# Nanobody mutants against an MSBL1 helix-turn-helix protein

The target was a helix-turn-helix type 11 domain-containing protein from candidate division MSBL1.

Target sequence: MKKRQILNALKNADKPLTIKELSEETDISISSLRMDLYRLQEEGEVESREEQGDLRWKIKVSTSIEEKYEKMSKNIHRD

Starting nanobody (VHH) sequence: QVQLVESGGGSVQAGGSLRLSCAASGYTGSDVAIGWFRQAPGKEREGVAALDLRTEETYYADSVKGRFTVSLDNAKNTVYLQMNSLKPEDTALYYCAALVEERTPGGGYVDKLYWGQGTQVTVSA

Structure prediction before any mutation:
Amino acid sequence: MKKRQILNALKNADKPLTIKELSEETDISISSLRMDLYRLQEEGEVESREEQGDLRWKIKVSTSIEEKYEKMSKNIHRD
Amino acid sequence: QVQLVESGGGSVQAGGSLRLSCAASGYTGSDVAIGWFRQAPGKEREGVAALDLRTEETYYADSVKGRFTVSLDNAKNTVYLQMNSLKPEDTALYYCAALVEERTPGGGYVDKLYWGQGTQVTVSA
Repeated sequence: MKKRQILNALKNADKPLTIKELSEETDISISSLRMDLYRLQEEGEVESREEQGDLRWKIKVSTSIEEKYEKMSKNIHRD
Repeated sequence: QVQLVESGGGSVQAGGSLRLSCAASGYTGSDVAIGWFRQAPGKEREGVAALDLRTEETYYADSVKGRFTVSLDNAKNTVYLQMNSLKPEDTALYYCAALVEERTPGGGYVDKLYWGQGTQVTVSA
């Protein structure tokens, strides 16, 4: 039921959002959002990443091989 | 447990060819990218090529385009680096690396990077 509202809030954000921030934007309770967000992640609609101890949510996007290559290259100095 | 094992290194004369293998195991799913990197004595480690195991998209460093080809054998979970028209400048320790999207206990995802131990390629003039 609230899928469209959640996806719209994430699409309109200019950065990944915490569940608290998303609750404030949508006026949906954190407990309800948690259930819906994990369902949407399983469906491939959103993804979550841990950033500095916070779990943040965004619309799932395909990452190109060039972007993945660059990400690997940033860790190139591991001896 | 993700493991990467390189093989196929050796010595060849300039103009020769070698095929490196990267046998990858211990990951789940297909959202994995394999990259090839190399490090020559006294130089920084640099990227060579990459392959997305899910989409089979490839990417190459400019210095190897047209000479090197990366490919996948899905049945063996093995990525190959075919190196043709080898030059002395290609002499290096070659590593494969895997960028794996893994689920965290908190329900999110993290990208984890795994490295092989490397295989030596030596190209003599």

All structures and binding outcomes here were computed, not measured.

1. L99E changed a CDR3 leucine that lay against the target's K68, K71 and M72. Predicted affinity stayed about level with the parent, the starting design, which was kept. The glutamate formed a salt bridge with K71 but lost K68, so the charge pair may have merely offset lost packing.

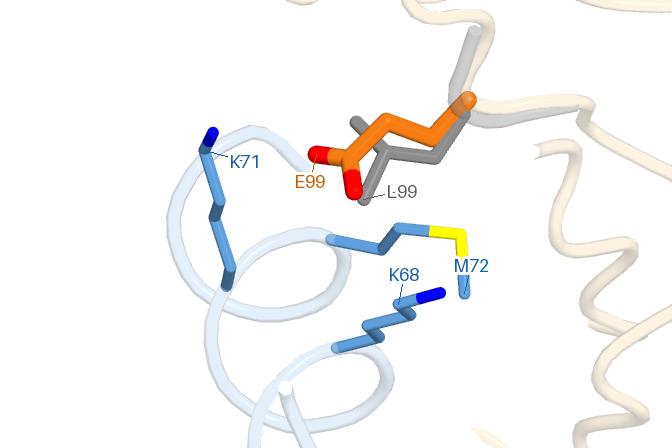
L99E beside target K68, K71 and M72, with the old side chain gray, the new one orange and target residues blue. The close-ups each come from a single predicted structure, whose polar contacts are dashed; the text counts only contacts that most of the models share.

2. D52S/T104I/G106A altered a CDR2 aspartate that touched target I65 and paired with K68, and two CDR3 residues that met target E50 and Y38, respectively. The verdict for predicted binding was little change, and the parent stayed. S52 lost the salt bridge, I104 made no lasting contact and A106 only grazed the target, suggesting that the original contacts were dispensable.

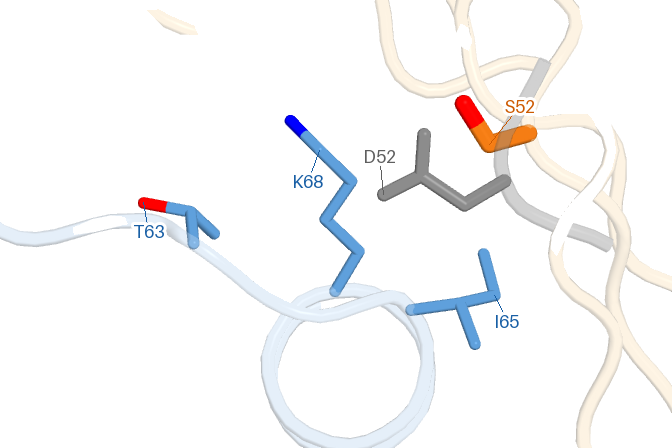
D52S with target T63, I65 and K68.

3. T58M replaced a CDR2 threonine that brushed target I65. The modelled interface became neither stronger nor weaker, and the mutation was dropped. Methionine stayed just as peripheral, which probably explains the result. New links from binder D31 to target K60 and binder E57 to the I65 backbone brought no evident benefit.

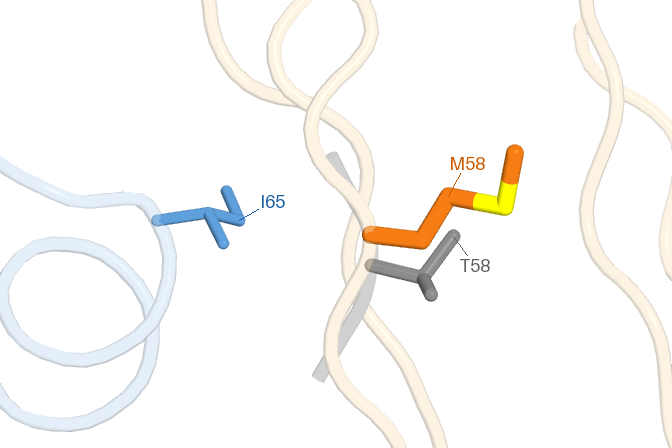
T58M with target I65.

4. D52Y/G107I replaced the aspartate paired with target K68 and a CDR3 glycine that skimmed target Y38, Q41 and S48. The mutations made predicted binding weaker and were discarded. The mutant could not be placed reliably on the target, so its contacts were unknown; either larger side chain may have crowded the interface.

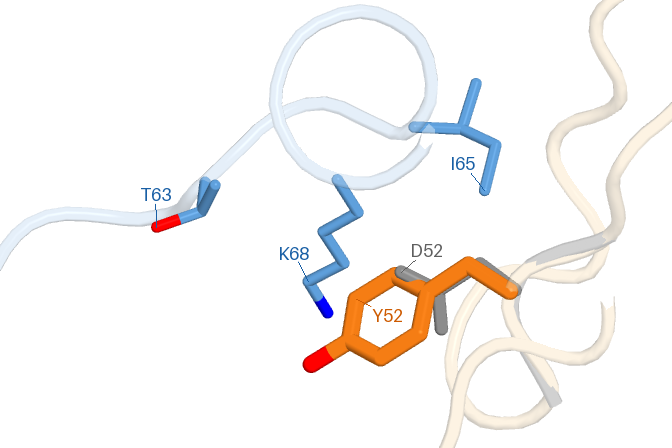
D52Y superimposed on the parent's pose, with target T63, I65 and K68.

5. G106L added a side chain to a CDR3 glycine whose backbone hydrogen-bonded to target Y38. Predicted affinity improved, and this mutant became the parent. Leucine kept the bond and settled against target E50 and L55. It probably buried surface on L55 and the nonpolar stem of E50 that glycine, and the alanine of mutant 2, were too small to cover.

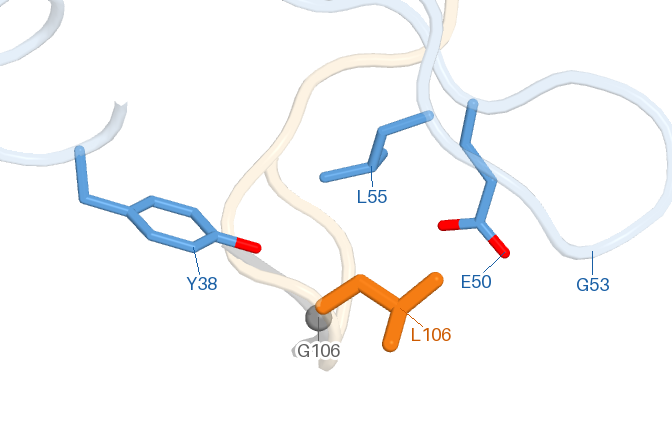
G106L with target Y38, E50, G53 and L55.

6. T28S/R54K/Y109L changed CDR1 and CDR2 residues with no stable target contact, plus a CDR3 tyrosine that touched target Q41 and R49 and paired its backbone with S48 and E50. The computed verdict for binding was improvement, and all three mutations entered the parent. L109 rested on Q41 and target E47, keeping the S48 backbone bond. Since S28 and K54 remained unengaged, a better fit of leucine along the target strand is plausible, though it was not tested alone.

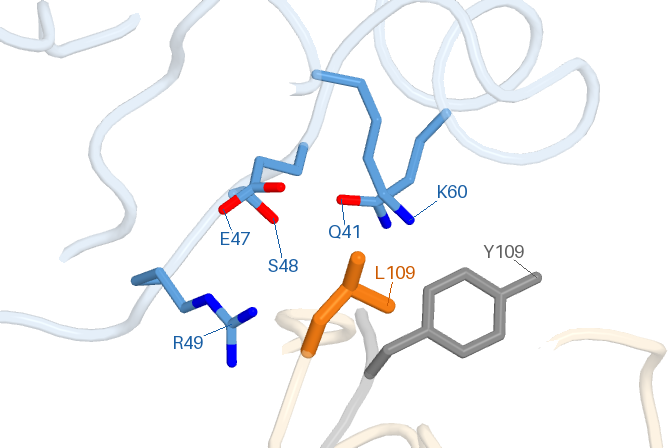
Y109L with target Q41, E47, S48, R49 and K60.

7. T58H/L106D/L113A changed the threonine near target I65, the leucine on target E50 and L55, and a CDR3 leucine on target M72 and N75. The predicted interface became much weaker, and the parent was kept. H58 remained marginal, D106 put a negative charge beside E50, and A113 no longer reached M72. Repulsion and lost hydrophobic packing could both have contributed.

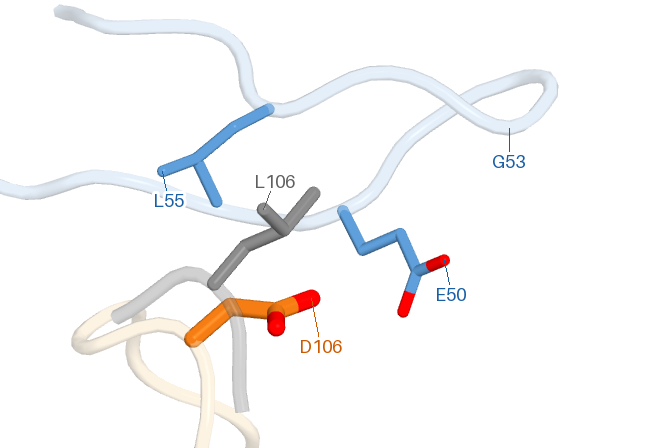
L106D with target E50, G53 and L55.

8. L106Y/L109N/D111P replaced the leucine on target E50 and L55, the leucine on target Q41 and E47, and a CDR3 aspartate salt-bridged to target K71. Together they made modelled binding far weaker and were dropped. Y106 and N109 made only glancing contacts, and P111 made no consistent one. CDR3 appeared to have lost several anchors at once.

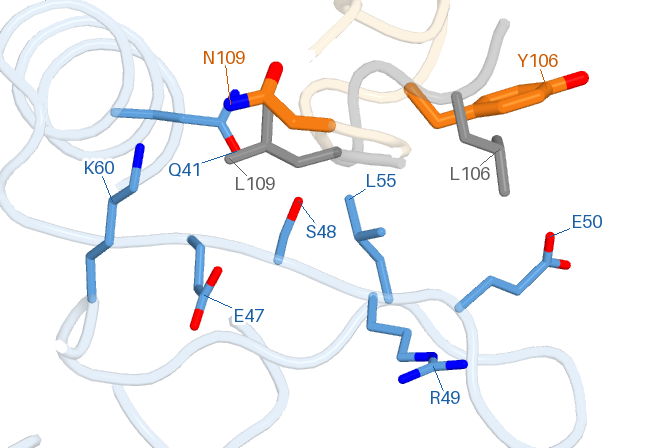
L109N and L106Y with target Q41, E47, S48, E50 and L55.

9. T104S/L109P/D111E altered a threonine that grazed target E50, the leucine backbone-paired with target S48, and the aspartate bridging to target K71. Predicted affinity fell far below that of the parent, which stayed. E111 kept the salt bridge, but S104 and P109 were disengaged, and binder L106 lost its packing. Proline lacks a backbone NH and restricts the chain, so it may have disrupted strand pairing and displaced the loop.

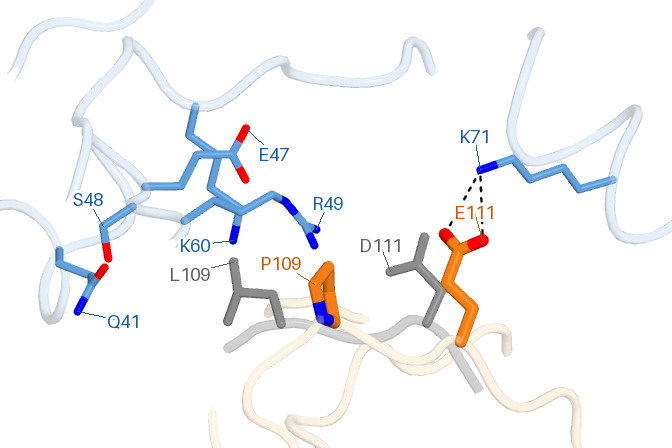
L109P and D111E with target Q41, E47, S48, R49 and K71.

10. L113I swapped the leucine on target M72 and N75 for its isomer. The verdict for computed binding was essentially no change, so leucine was retained. Isoleucine reached the same residues, suggesting that this helical patch accepted either branching pattern in a hydrophobe of this size.

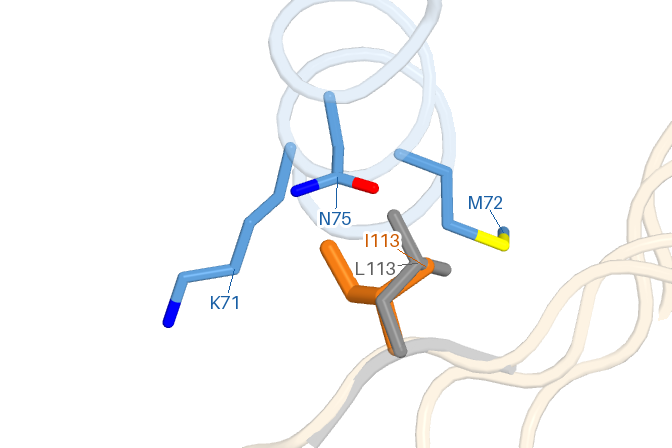
L113I with target K71, M72 and N75.

11. Y59T/R103E changed a CDR2 tyrosine lying across target I65, E66 and Y69, and a CDR3 arginine paired with target E42. The predicted interface was about as strong as before, and the parent stood. T59 touched the same helix residues, while E103 had no persistent partner. Neither the aromatic ring nor that salt bridge seemed essential.

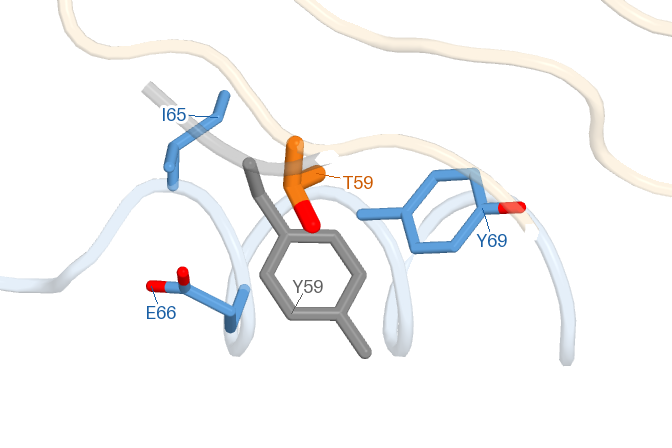
Y59T with target I65, E66 and Y69.

12. L106S/D111L replaced the leucine covering target E50 and L55 and the aspartate paired with target K71. The pair made predicted binding much weaker and was discarded. S106 hydrogen-bonded to E50 but gave up the packing, L111 scarcely reached K71, and binder L99 also lost K71. The new bond probably could not repay the lost burial and charge pairing.

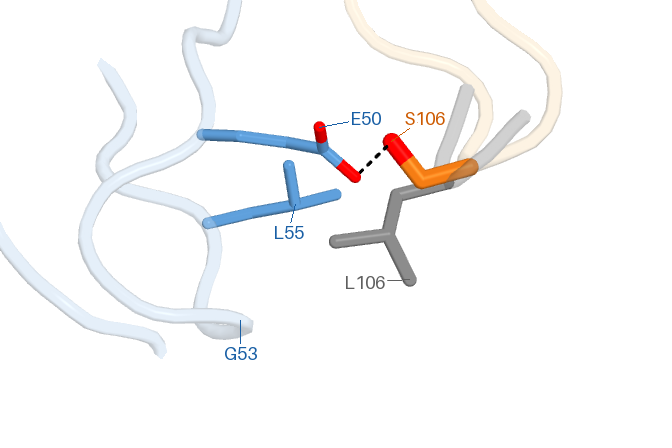
L106S with target E50, G53 and L55.

13. G35K/G108H/D111G changed a CDR1 glycine just touching target M72, a CDR3 glycine skimming target S48 and L55, and the partner of target K71. Expected affinity dropped sharply versus the parent, which was kept. No dependable complex emerged, so contacts could not explain the result. Crowding at the former glycines and removal of the salt bridge were both possible causes.

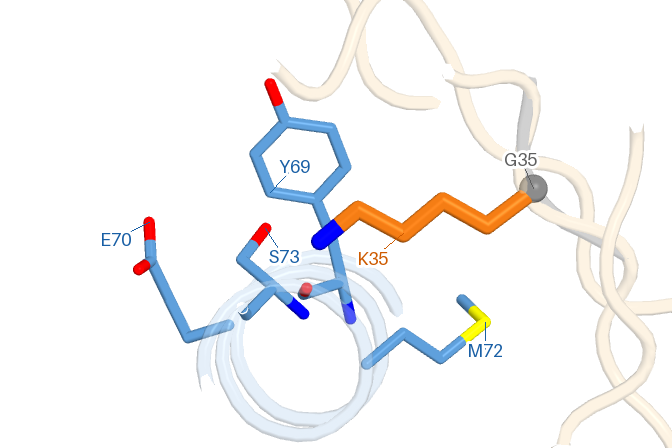
G35K superimposed on the parent's pose, with target Y69, E70, M72 and S73.

14. Y59R/T104A replaced the tyrosine on target I65, E66 and Y69 and the threonine at the edge of target E50. The verdict for predicted binding was improvement, making this the new parent. R59 preserved the helix contacts and added a salt bridge to E66, while A104 sat against E50. Binder L106 also gained a backbone hydrogen bond to E50 and contact with target G53. Arginine's long stem and charged tip likely suited the partly nonpolar, partly acidic patch, and alanine may have let CDR3 sit closer, but their effects were not separated.

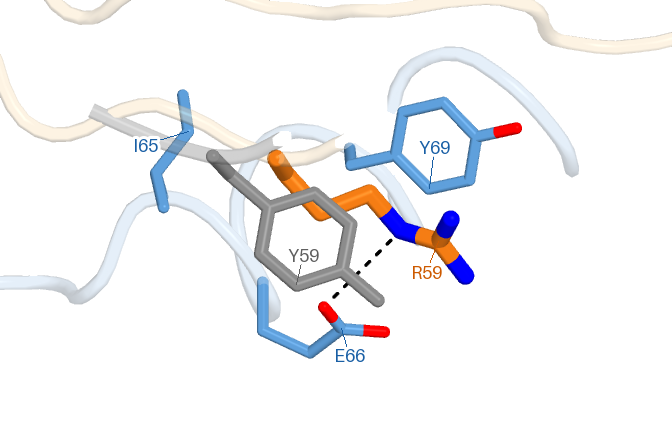
Y59R with target I65, E66 and Y69.

15. L106Y/L109S changed the leucine now spanning target E50, G53, D54 and L55, and the leucine that touched target E47 and backbone-paired with S48 and E50. The modelled interface became far weaker, and the parent stayed. The mutant's placement was too uncertain to assign contacts. Tyrosine may have fitted poorly at 106, but, as in mutant 8, position 109 had also become small and polar.

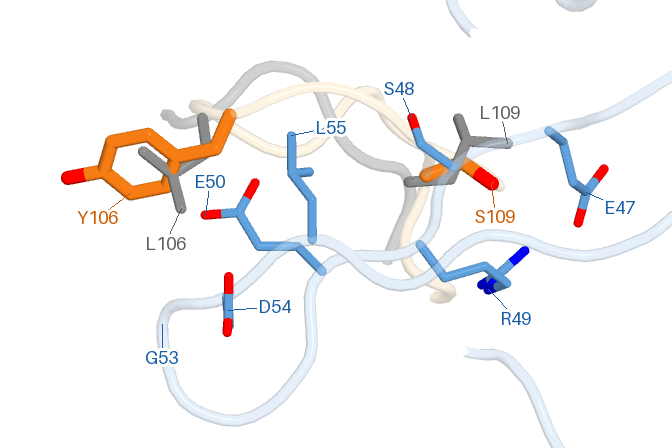
L106Y and L109S superimposed on the parent's pose, with target E47, S48, E50, G53, D54 and L55.

16. G107L/L113G altered a glycine lightly touching target S48, E50 and L55, and the leucine on target M72 and N75. The mutations made predicted binding much weaker and were not kept. L107 lay against E50 and bonded to its backbone, but binder A104 and L106 lost their hold on E50, and G113 only brushed N75. Despite some new contacts elsewhere, L107 may have displaced its neighbours while glycine removed packing on M72.

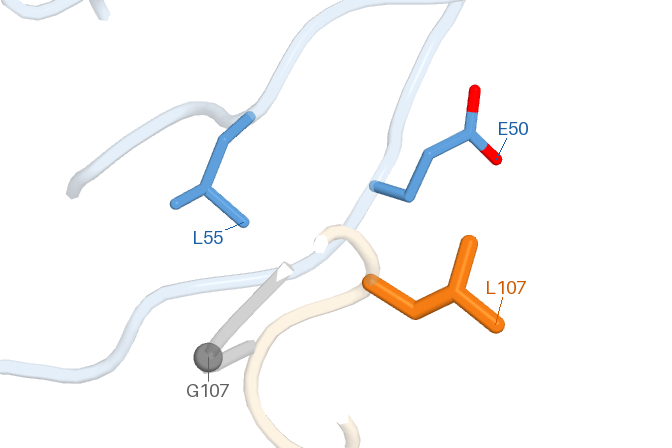
G107L with target E50 and L55, the parent superimposed on the mutant's pose.

The best design was mutant 14, which carried T28S/R54K/Y59R/T104A/G106L/Y109L. Its predicted binding was far better than the starting design's, with moderate confidence in the modelled interface.

Final sequence: QVQLVESGGGSVQAGGSLRLSCAASGYSGSDVAIGWFRQAPGKEREGVAALDLKTEETRYADSVKGRFTVSLDNAKNTVYLQMNSLKPEDTALYYCAALVEERAPLGGLVDKLYWGQGTQVTVSA

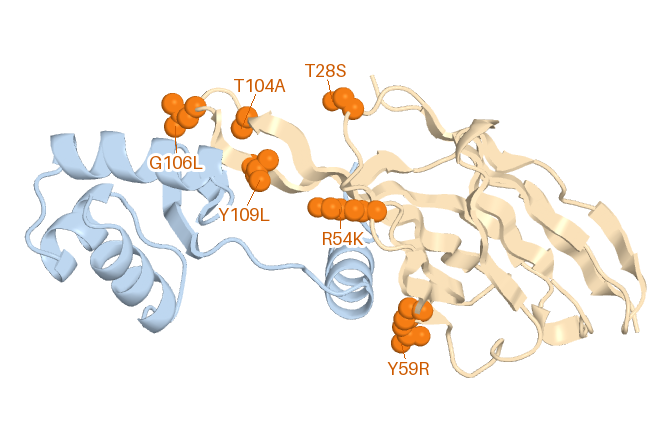
The final complex, with the target pale blue, the binder pale orange and side chains that differ from the start as orange spheres.

The predictions favored a binder that held two target surfaces. Along the target's strands and turn from E47 to L55, they favored leucine at binder 106, the only gain traced to a single mutation, and leucine at 109 with its backbone paired to target S48 and E50. Small residues at binder 104, 107 and 108 accompanied this fit.

Along the target's helical stretch from I65 to N75, they favored arginine at binder 59 facing target E66, an acidic residue at 111 facing target K71, and leucine or isoleucine at 113 on target M72. Binder L99 also covered M72, while D31 and D52 paired with target K68. Framework F37 and W115 covered target I76 but were never varied.

The predictions disfavored mutants with aspartate, serine or tyrosine at binder 106, proline or small polar residues at 109, no charge at 111, a shortened side chain at 113, or added bulk at 35, 52, 107 or 108. Each of these appeared only alongside other mutations, so its individual cost remained an inference.